Improving a minibinder against Acidilobus Cmr5

A lysine on the target played a double role at the modelled binding site, pairing its charge with a binder aspartate while also lying against a binder phenylalanine. The target was Cmr5, a CRISPR type III-B/RAMP module-associated protein from Acidilobus, and the binder was a helical miniprotein of 63 residues. All structures and binding changes here were computed, and none was measured in the lab.

Target sequence: MSECKAKLDFLRHVANPVLATAMSNIDSGKAPITAKNADELKRLQQKAITVLLNIKENIINGEIKYDFSVYGGNPANLAKYLESPEWRSLIELAFSELKDSPEALRLVKDALLMLLSKASEAYSNCPEVVESCKKAIDDLSKFNVTAESSKKEG

Starting binder: SEREALREAYRILYEVFSKSGVPESEQRAAYRAAKRELLGAGFSRDRAEDAVDFAVAYLRRRR

The predicted pose of the binder on its target:
Amino acid sequence: MSECKAKLDFLRHVANPVLATAMSNIDSGKAPITAKNADELKRLQQKAITVLLNIKENIINGEIKYDFSVYGGNPANLAKYLESPEWRSLIELAFSELKDSPEALRLVKDALLMLLSKASEAYSNCPEVVESCKKAIDDLSKFNVTAESSKKEG
Amino acid sequence: SEREALREAYRILYEVFSKSGVPESEQRAAYRAAKRELLGAGFSRDRAEDAVDFAVAYLRRRR
């Protein structure tokens, strides 16, 4: 008998709203990106939006593979997905795609952190999921710190 | 292909959900048409509904 009683479905009620909001904020300019001209701005915005869409696709595939839907799956399996090589590879690829724009990278990182924070709240009754969220947040912070530290301010 | 179906579904939704004041009946028709495109391309019901719901949520926030 599973003790995991998720309050919300990860894909539909956590990831989708967070990703849709992040994409909208980038597309509307509410979340600014510095660029040298309008063409460069549009390129960076589209690149960040594409990365967010790739994140959603990864979550869809993860839900299928790890069976973590609250609508017939086992919600505790979200922990397995968040600790999976697929999740890790996604993060690495997303950050590689945006290494040329620290602001776009920060916006995507902020969306991922929000996603994991909300998952921790929605799965607060699932200790394994909460722990996996904490590990994912820590891993995400370490990866981003490495990228940021190579960019010294002087 | 699944990519082509996603693009067509988005195009259908964009014409309706990117605008304000569109009658609810037209919104429902666009929703069903977009889902039908995805089902025809081999998406499961759950995947098709998720994709359409996400696109609608995004388009409404963009407005």

The starting binder met the target through helix 3, using Asp50, Phe54, Tyr58, Arg61 and Arg62. Each candidate carried mutations in the binder and was compared with the baseline, the best design up to that point, from which it was made.

Candidate 1. F54Y+Y58K was predicted to bind far worse than the baseline. Binder Phe54 had nestled among target Asn16, Leu19, Ala20, Met23 and Lys56, while binder Tyr58 had covered target Met23 and Ser24 and hydrogen-bonded to Asp27. The candidate had no reliable bound structure. Burying a hydroxyl or losing an aromatic ring could each have been responsible, so neither mutation could be singled out.

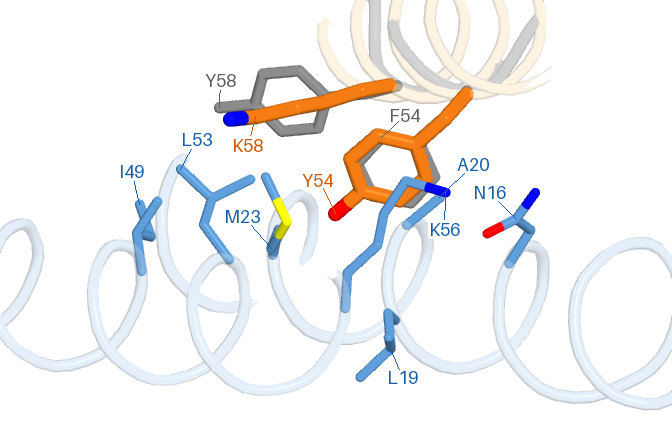
F54Y+Y58K is laid onto the baseline pose near target Leu19, Met23 and Lys56, with old side chains gray, new ones orange and target residues blue. The close-ups each come from a single predicted structure, whose polar contacts are dashed; the text counts only contacts that most of the models share.

Candidate 2. R61F had an unfavorable predicted effect on binding. Binder Arg61 had rested on target Ala20 and hydrogen-bonded to Thr21, but with phenylalanine the binder's placement became uncertain. A phenyl ring cannot donate that hydrogen bond, which may explain the loss.

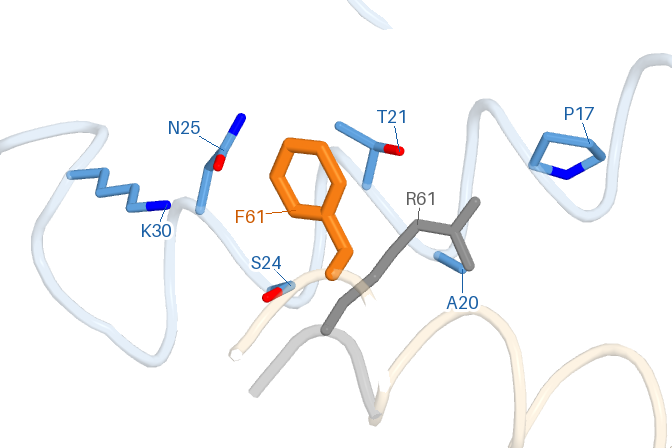
R61F is shown beside target Pro17, Ala20, Thr21 and Ser24.

Candidate 3. With F54H, the computed call was greatly weakened binding relative to the baseline. No trustworthy complex emerged. Histidine is smaller and more polar than phenylalanine, and probably suited the nonpolar patch of target Leu19, Ala20 and Met23 poorly.

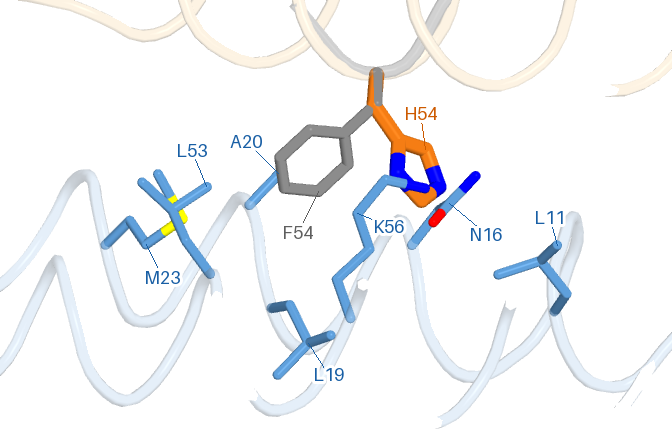
F54H is laid onto the baseline pose among target Asn16, Leu19, Ala20 and Met23.

Candidate 4. For F54L+R61K, binding was expected to be much weaker than the baseline's. Both helix 3 mutations looked conservative, yet the binder could not be placed with confidence. Leucine lacks phenylalanine's broad, flat face, and lysine has less reach and hydrogen-bonding capacity than arginine. Either difference might have mattered.

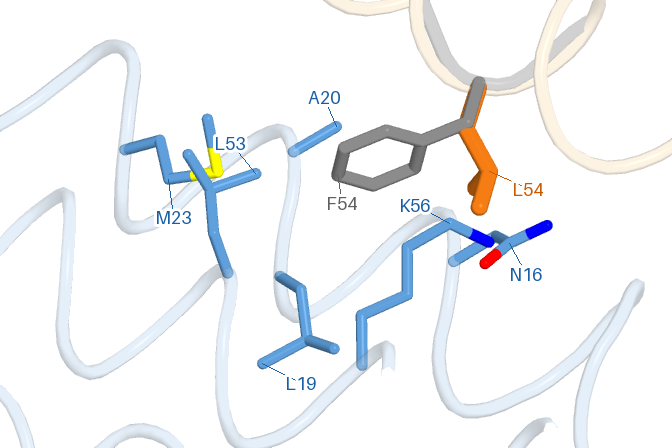
F54L is laid onto the baseline pose near target Leu19, Ala20, Met23 and Lys56.

Candidate 5. Set against the baseline, Y10L+K35E was predicted to bind better, and both mutations were kept. Neither binder position, on helices 1 and 2 respectively, touched the target consistently before or after. The contacts therefore did not explain the gain.

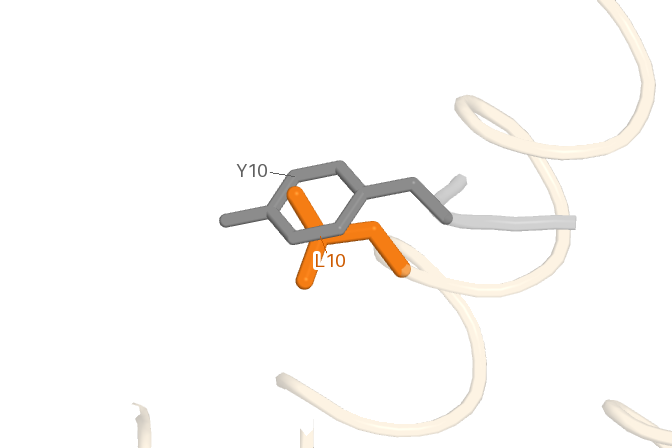
Y10L is shown with no target residue close enough to draw.

Candidate 6. The modelled effect of E15S+D46L was favorable, and the pair entered the baseline. Binder position 15, on helix 1, stayed out of contact. On helix 3, Asp46 had made no lasting contact, whereas Leu46 leaned on target Ile60 and Ile64. Binder Glu2 and Asp50 also gained contact with target Ile60. Covering isoleucines with a nonpolar side chain was a plausible benefit, although D46L was never tried alone.

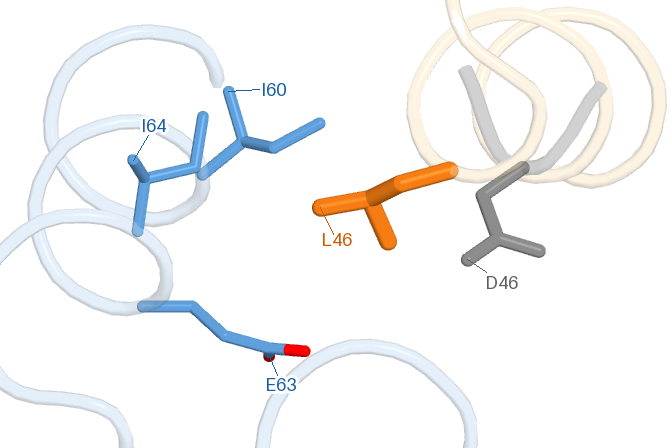
D46L is shown beside target Ile60, Glu63 and Ile64.

Candidate 7. For E2I, the prediction was improved binding, and the mutation was carried forward. On binder helix 1, Glu2 had lain against target Glu57 and Ile60. Ile2 instead met target Leu53, Lys56 and Glu57, with a backbone hydrogen bond to the last. Binder Arg47 also gained a salt bridge to target Glu57. The swap probably relieved repulsion between glutamates while adding nonpolar packing.

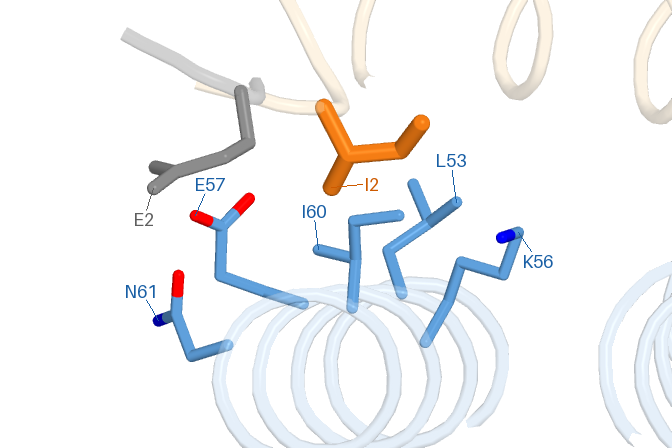
E2I is shown with target Leu53, Lys56, Glu57 and Ile60.

Candidate 8. A34G was expected to bind more weakly than the baseline. Neither residue at this helix 2 position engaged the target, so contacts offered no explanation. Glycine favors helices less than alanine does and may have loosened the binder's fold.

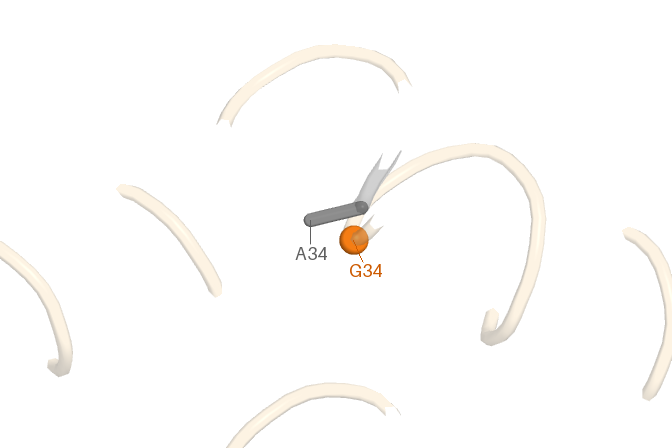
A34G is shown with no target residue within drawing range.

Candidate 9. I2R+L46E was judged far worse than the baseline in predicted binding. Binder Ile2 had lain along target Leu53, Lys56 and Glu57, and binder Leu46 against target Ile60 and Ile64. The candidate yielded no dependable complex. Lost nonpolar packing may have contributed, but earlier baselines had docked with charged residues at both positions, so the particular replacements probably mattered too.

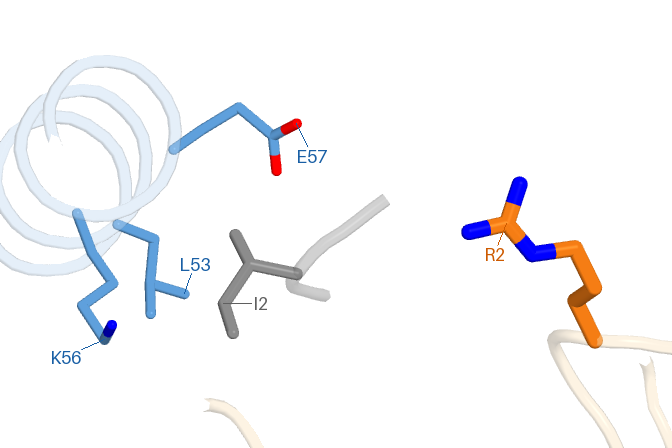
I2R is laid onto the baseline pose beside target Leu53, Lys56 and Glu57.

Candidate 10. Y31W+D50E was strongly unfavorable for modelled binding. On binder helix 2, Tyr31 had grazed target Arg12, and Trp31 held no contact. Binder Glu50 kept the aspartate's hydrogen bond to target Asn16 and salt bridge to Lys56, but shifted its packing from Ile60 to Leu11 and Arg12. Binder Leu46 lost target Ile60, and binder Arg47 lost its bonds to target Glu57 and Asn61. The longer acid may have displaced this part of helix 3, though the tryptophan could not be ruled out.

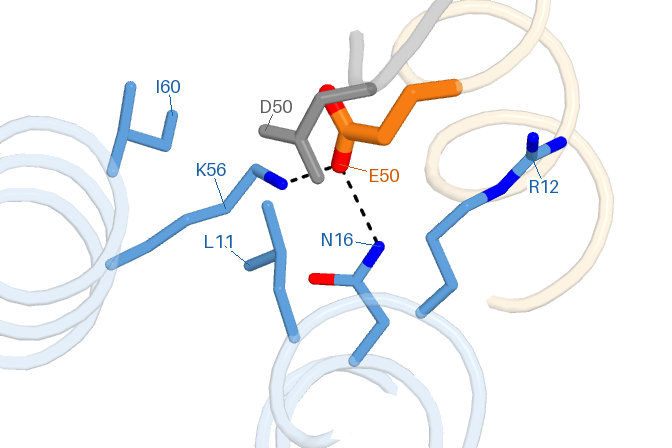
D50E is shown among target Leu11, Arg12, Asn16, Lys56 and Ile60.

Candidate 11. The computed call on R61A was weakened binding. In this baseline, binder Arg61 had stretched across target Pro17, Ala20 and Thr21, hydrogen-bonding to the threonine. Ala61 still touched target Thr21 and made a backbone hydrogen bond to Lys30. Binder Ile2 picked up target Ile60, but binder Arg47 again lost its partners. Alanine was probably too short to replace arginine's mix of packing and polar contact.

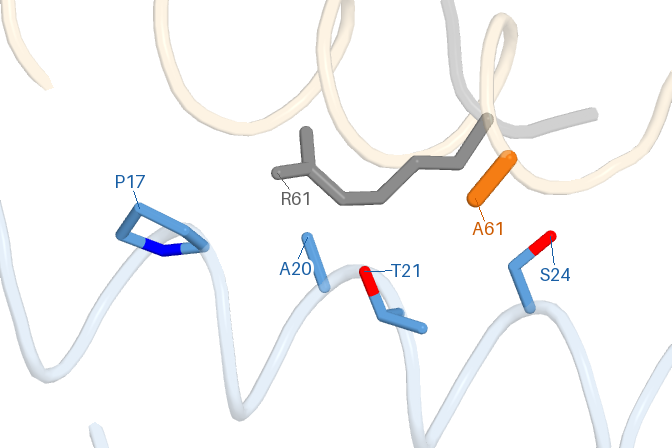
R61A is shown near target Pro17, Ala20, Thr21 and Ser24.

Candidate 12. With L6D, expected binding fell far below the baseline's. Leu6, on binder helix 1, had only brushed target Met23 and Leu53, whereas Asp6 formed a salt bridge with target Lys56. However, binder Arg47 ended up near that like-charged lysine and lost target Glu57 and Asn61, while binder Leu46 lost target Ile60. The new ion pair apparently could not repay this disruption, or the cost of placing a charge beside nonpolar residues.

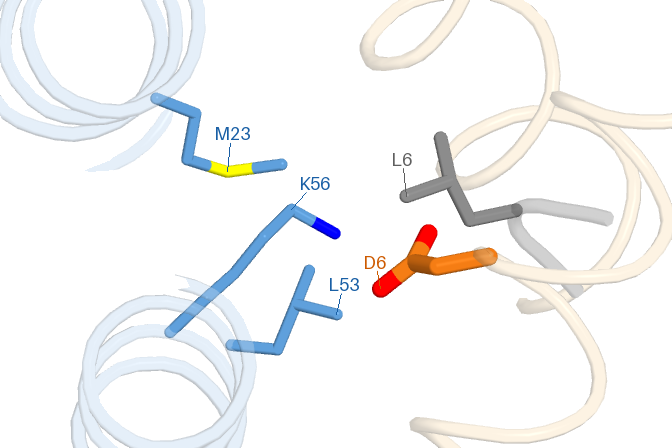
L6D is shown with target Met23, Leu53 and Lys56.

Candidate 13. Compared with the baseline, D53W+R61T was predicted to bind far worse. On binder helix 3, Asp53 had formed a salt bridge with target Arg12 and a hydrogen bond with Asn16, while Trp53 merely rested on Arg12. Binder Thr61 touched target Thr21 and Ser24 but gave up arginine's hydrogen bond and its reach to Pro17 and Ala20. Both mutations removed polar interactions, so both may have contributed.

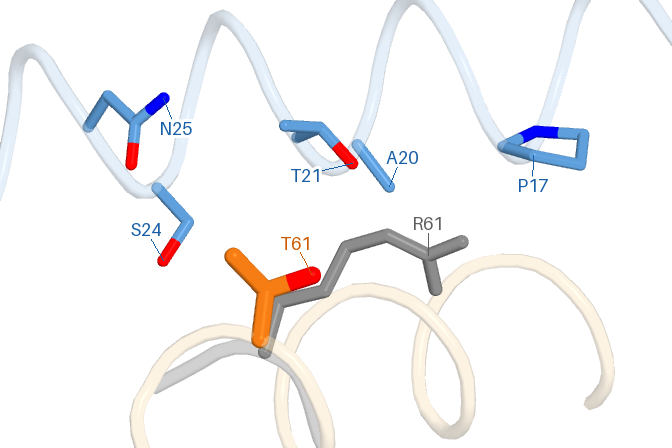
R61T is shown beside target Pro17, Ala20, Thr21 and Ser24.

Candidate 14. E49Y was about neutral for predicted binding and was not kept. Although it sat on binder helix 3, position 49 made no persistent target contact as either glutamate or tyrosine, consistent with that indifference.

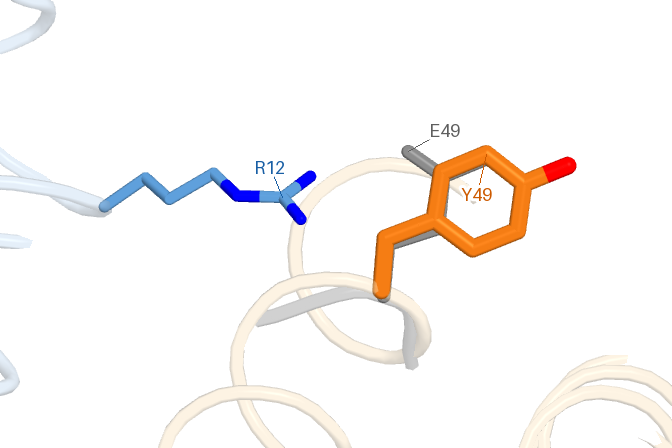
E49Y is shown with target Arg12.

Candidate 15. For D50H, the prediction was sharply weakened binding. Binder Asp50 had linked target Asn16 and Lys56 while touching Ile60, and the candidate had no credible bound arrangement. Histidine is bulkier and lacks the negative charge that complements lysine, which likely accounted for the drop.

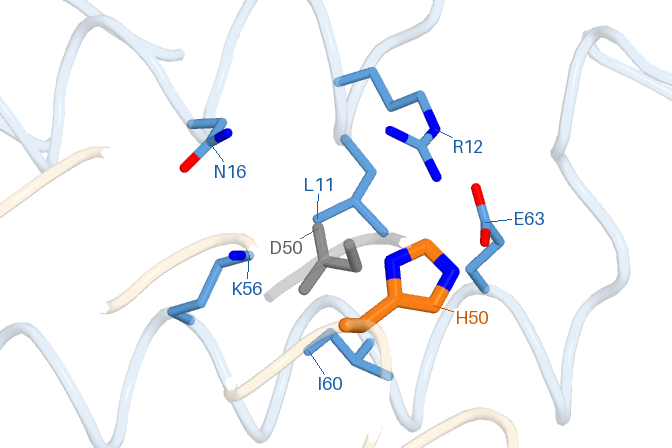
D50H is laid onto the baseline pose near target Asn16, Lys56 and Ile60.

Candidate 16. E8I was expected to bind more strongly than the baseline and was kept. Position 8, on binder helix 1, had no stable target contact before or after, leaving the gain unexplained by the interface.

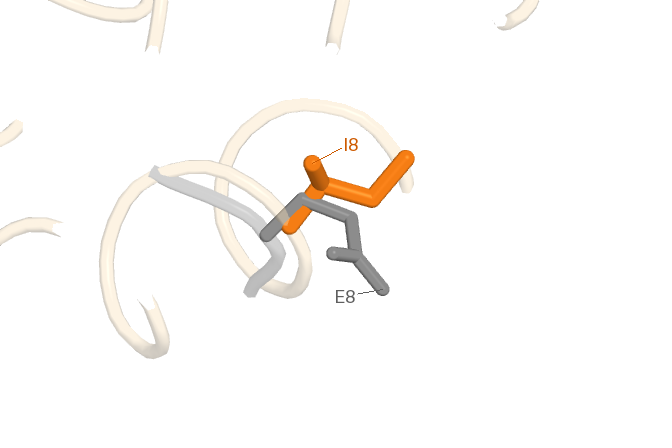
E8I is shown with no target residue near enough to draw.

The best design overall was candidate 16, which carried E2I+E8I+Y10L+E15S+K35E+D46L. It was predicted to bind far better than the starting binder, with a confidently modelled interface.

Final binder: SIREALRIALRILYSVFSKSGVPESEQRAAYRAAERELLGAGFSRLRAEDAVDFAVAYLRRRR

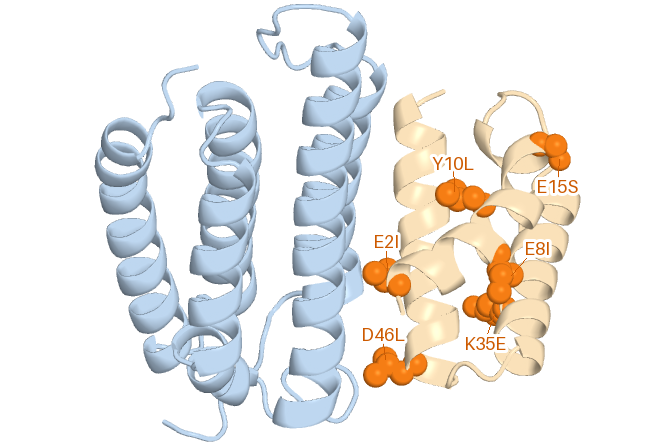
The final complex is shown with the target pale blue, the binder pale orange and the side chains that differ from the start as orange spheres.

Against this target, the predictions favored an interface carried by binder helix 3. At its center they preferred Phe54 on target Leu19, Ala20 and Met23, alongside short acidic side chains: binder Asp50 for target Asn16 and Lys56, and binder Asp53 for target Arg12 and Asn16. They also favored a long hydrogen-bond donor, binder Arg61, over target Pro17, Ala20 and Thr21. Binder Tyr58 and Arg62 engaged target Asp27, and binder Arg47 engaged target Glu57 and Asn61, although these three binder residues and Asp53 were never mutated individually.

Around that center, the predictions favored nonpolar side chains, with binder Ile2 against target Lys56 and Glu57 and binder Leu46 against target Ile60 and Ile64. Some mutations away from the interface helped too, for reasons the contacts did not reveal. The predictions disfavored every candidate that replaced binder Asp50, Phe54 or Arg61, as well as aspartate at position 6, glycine at position 34 and the charged pair I2R+L46E.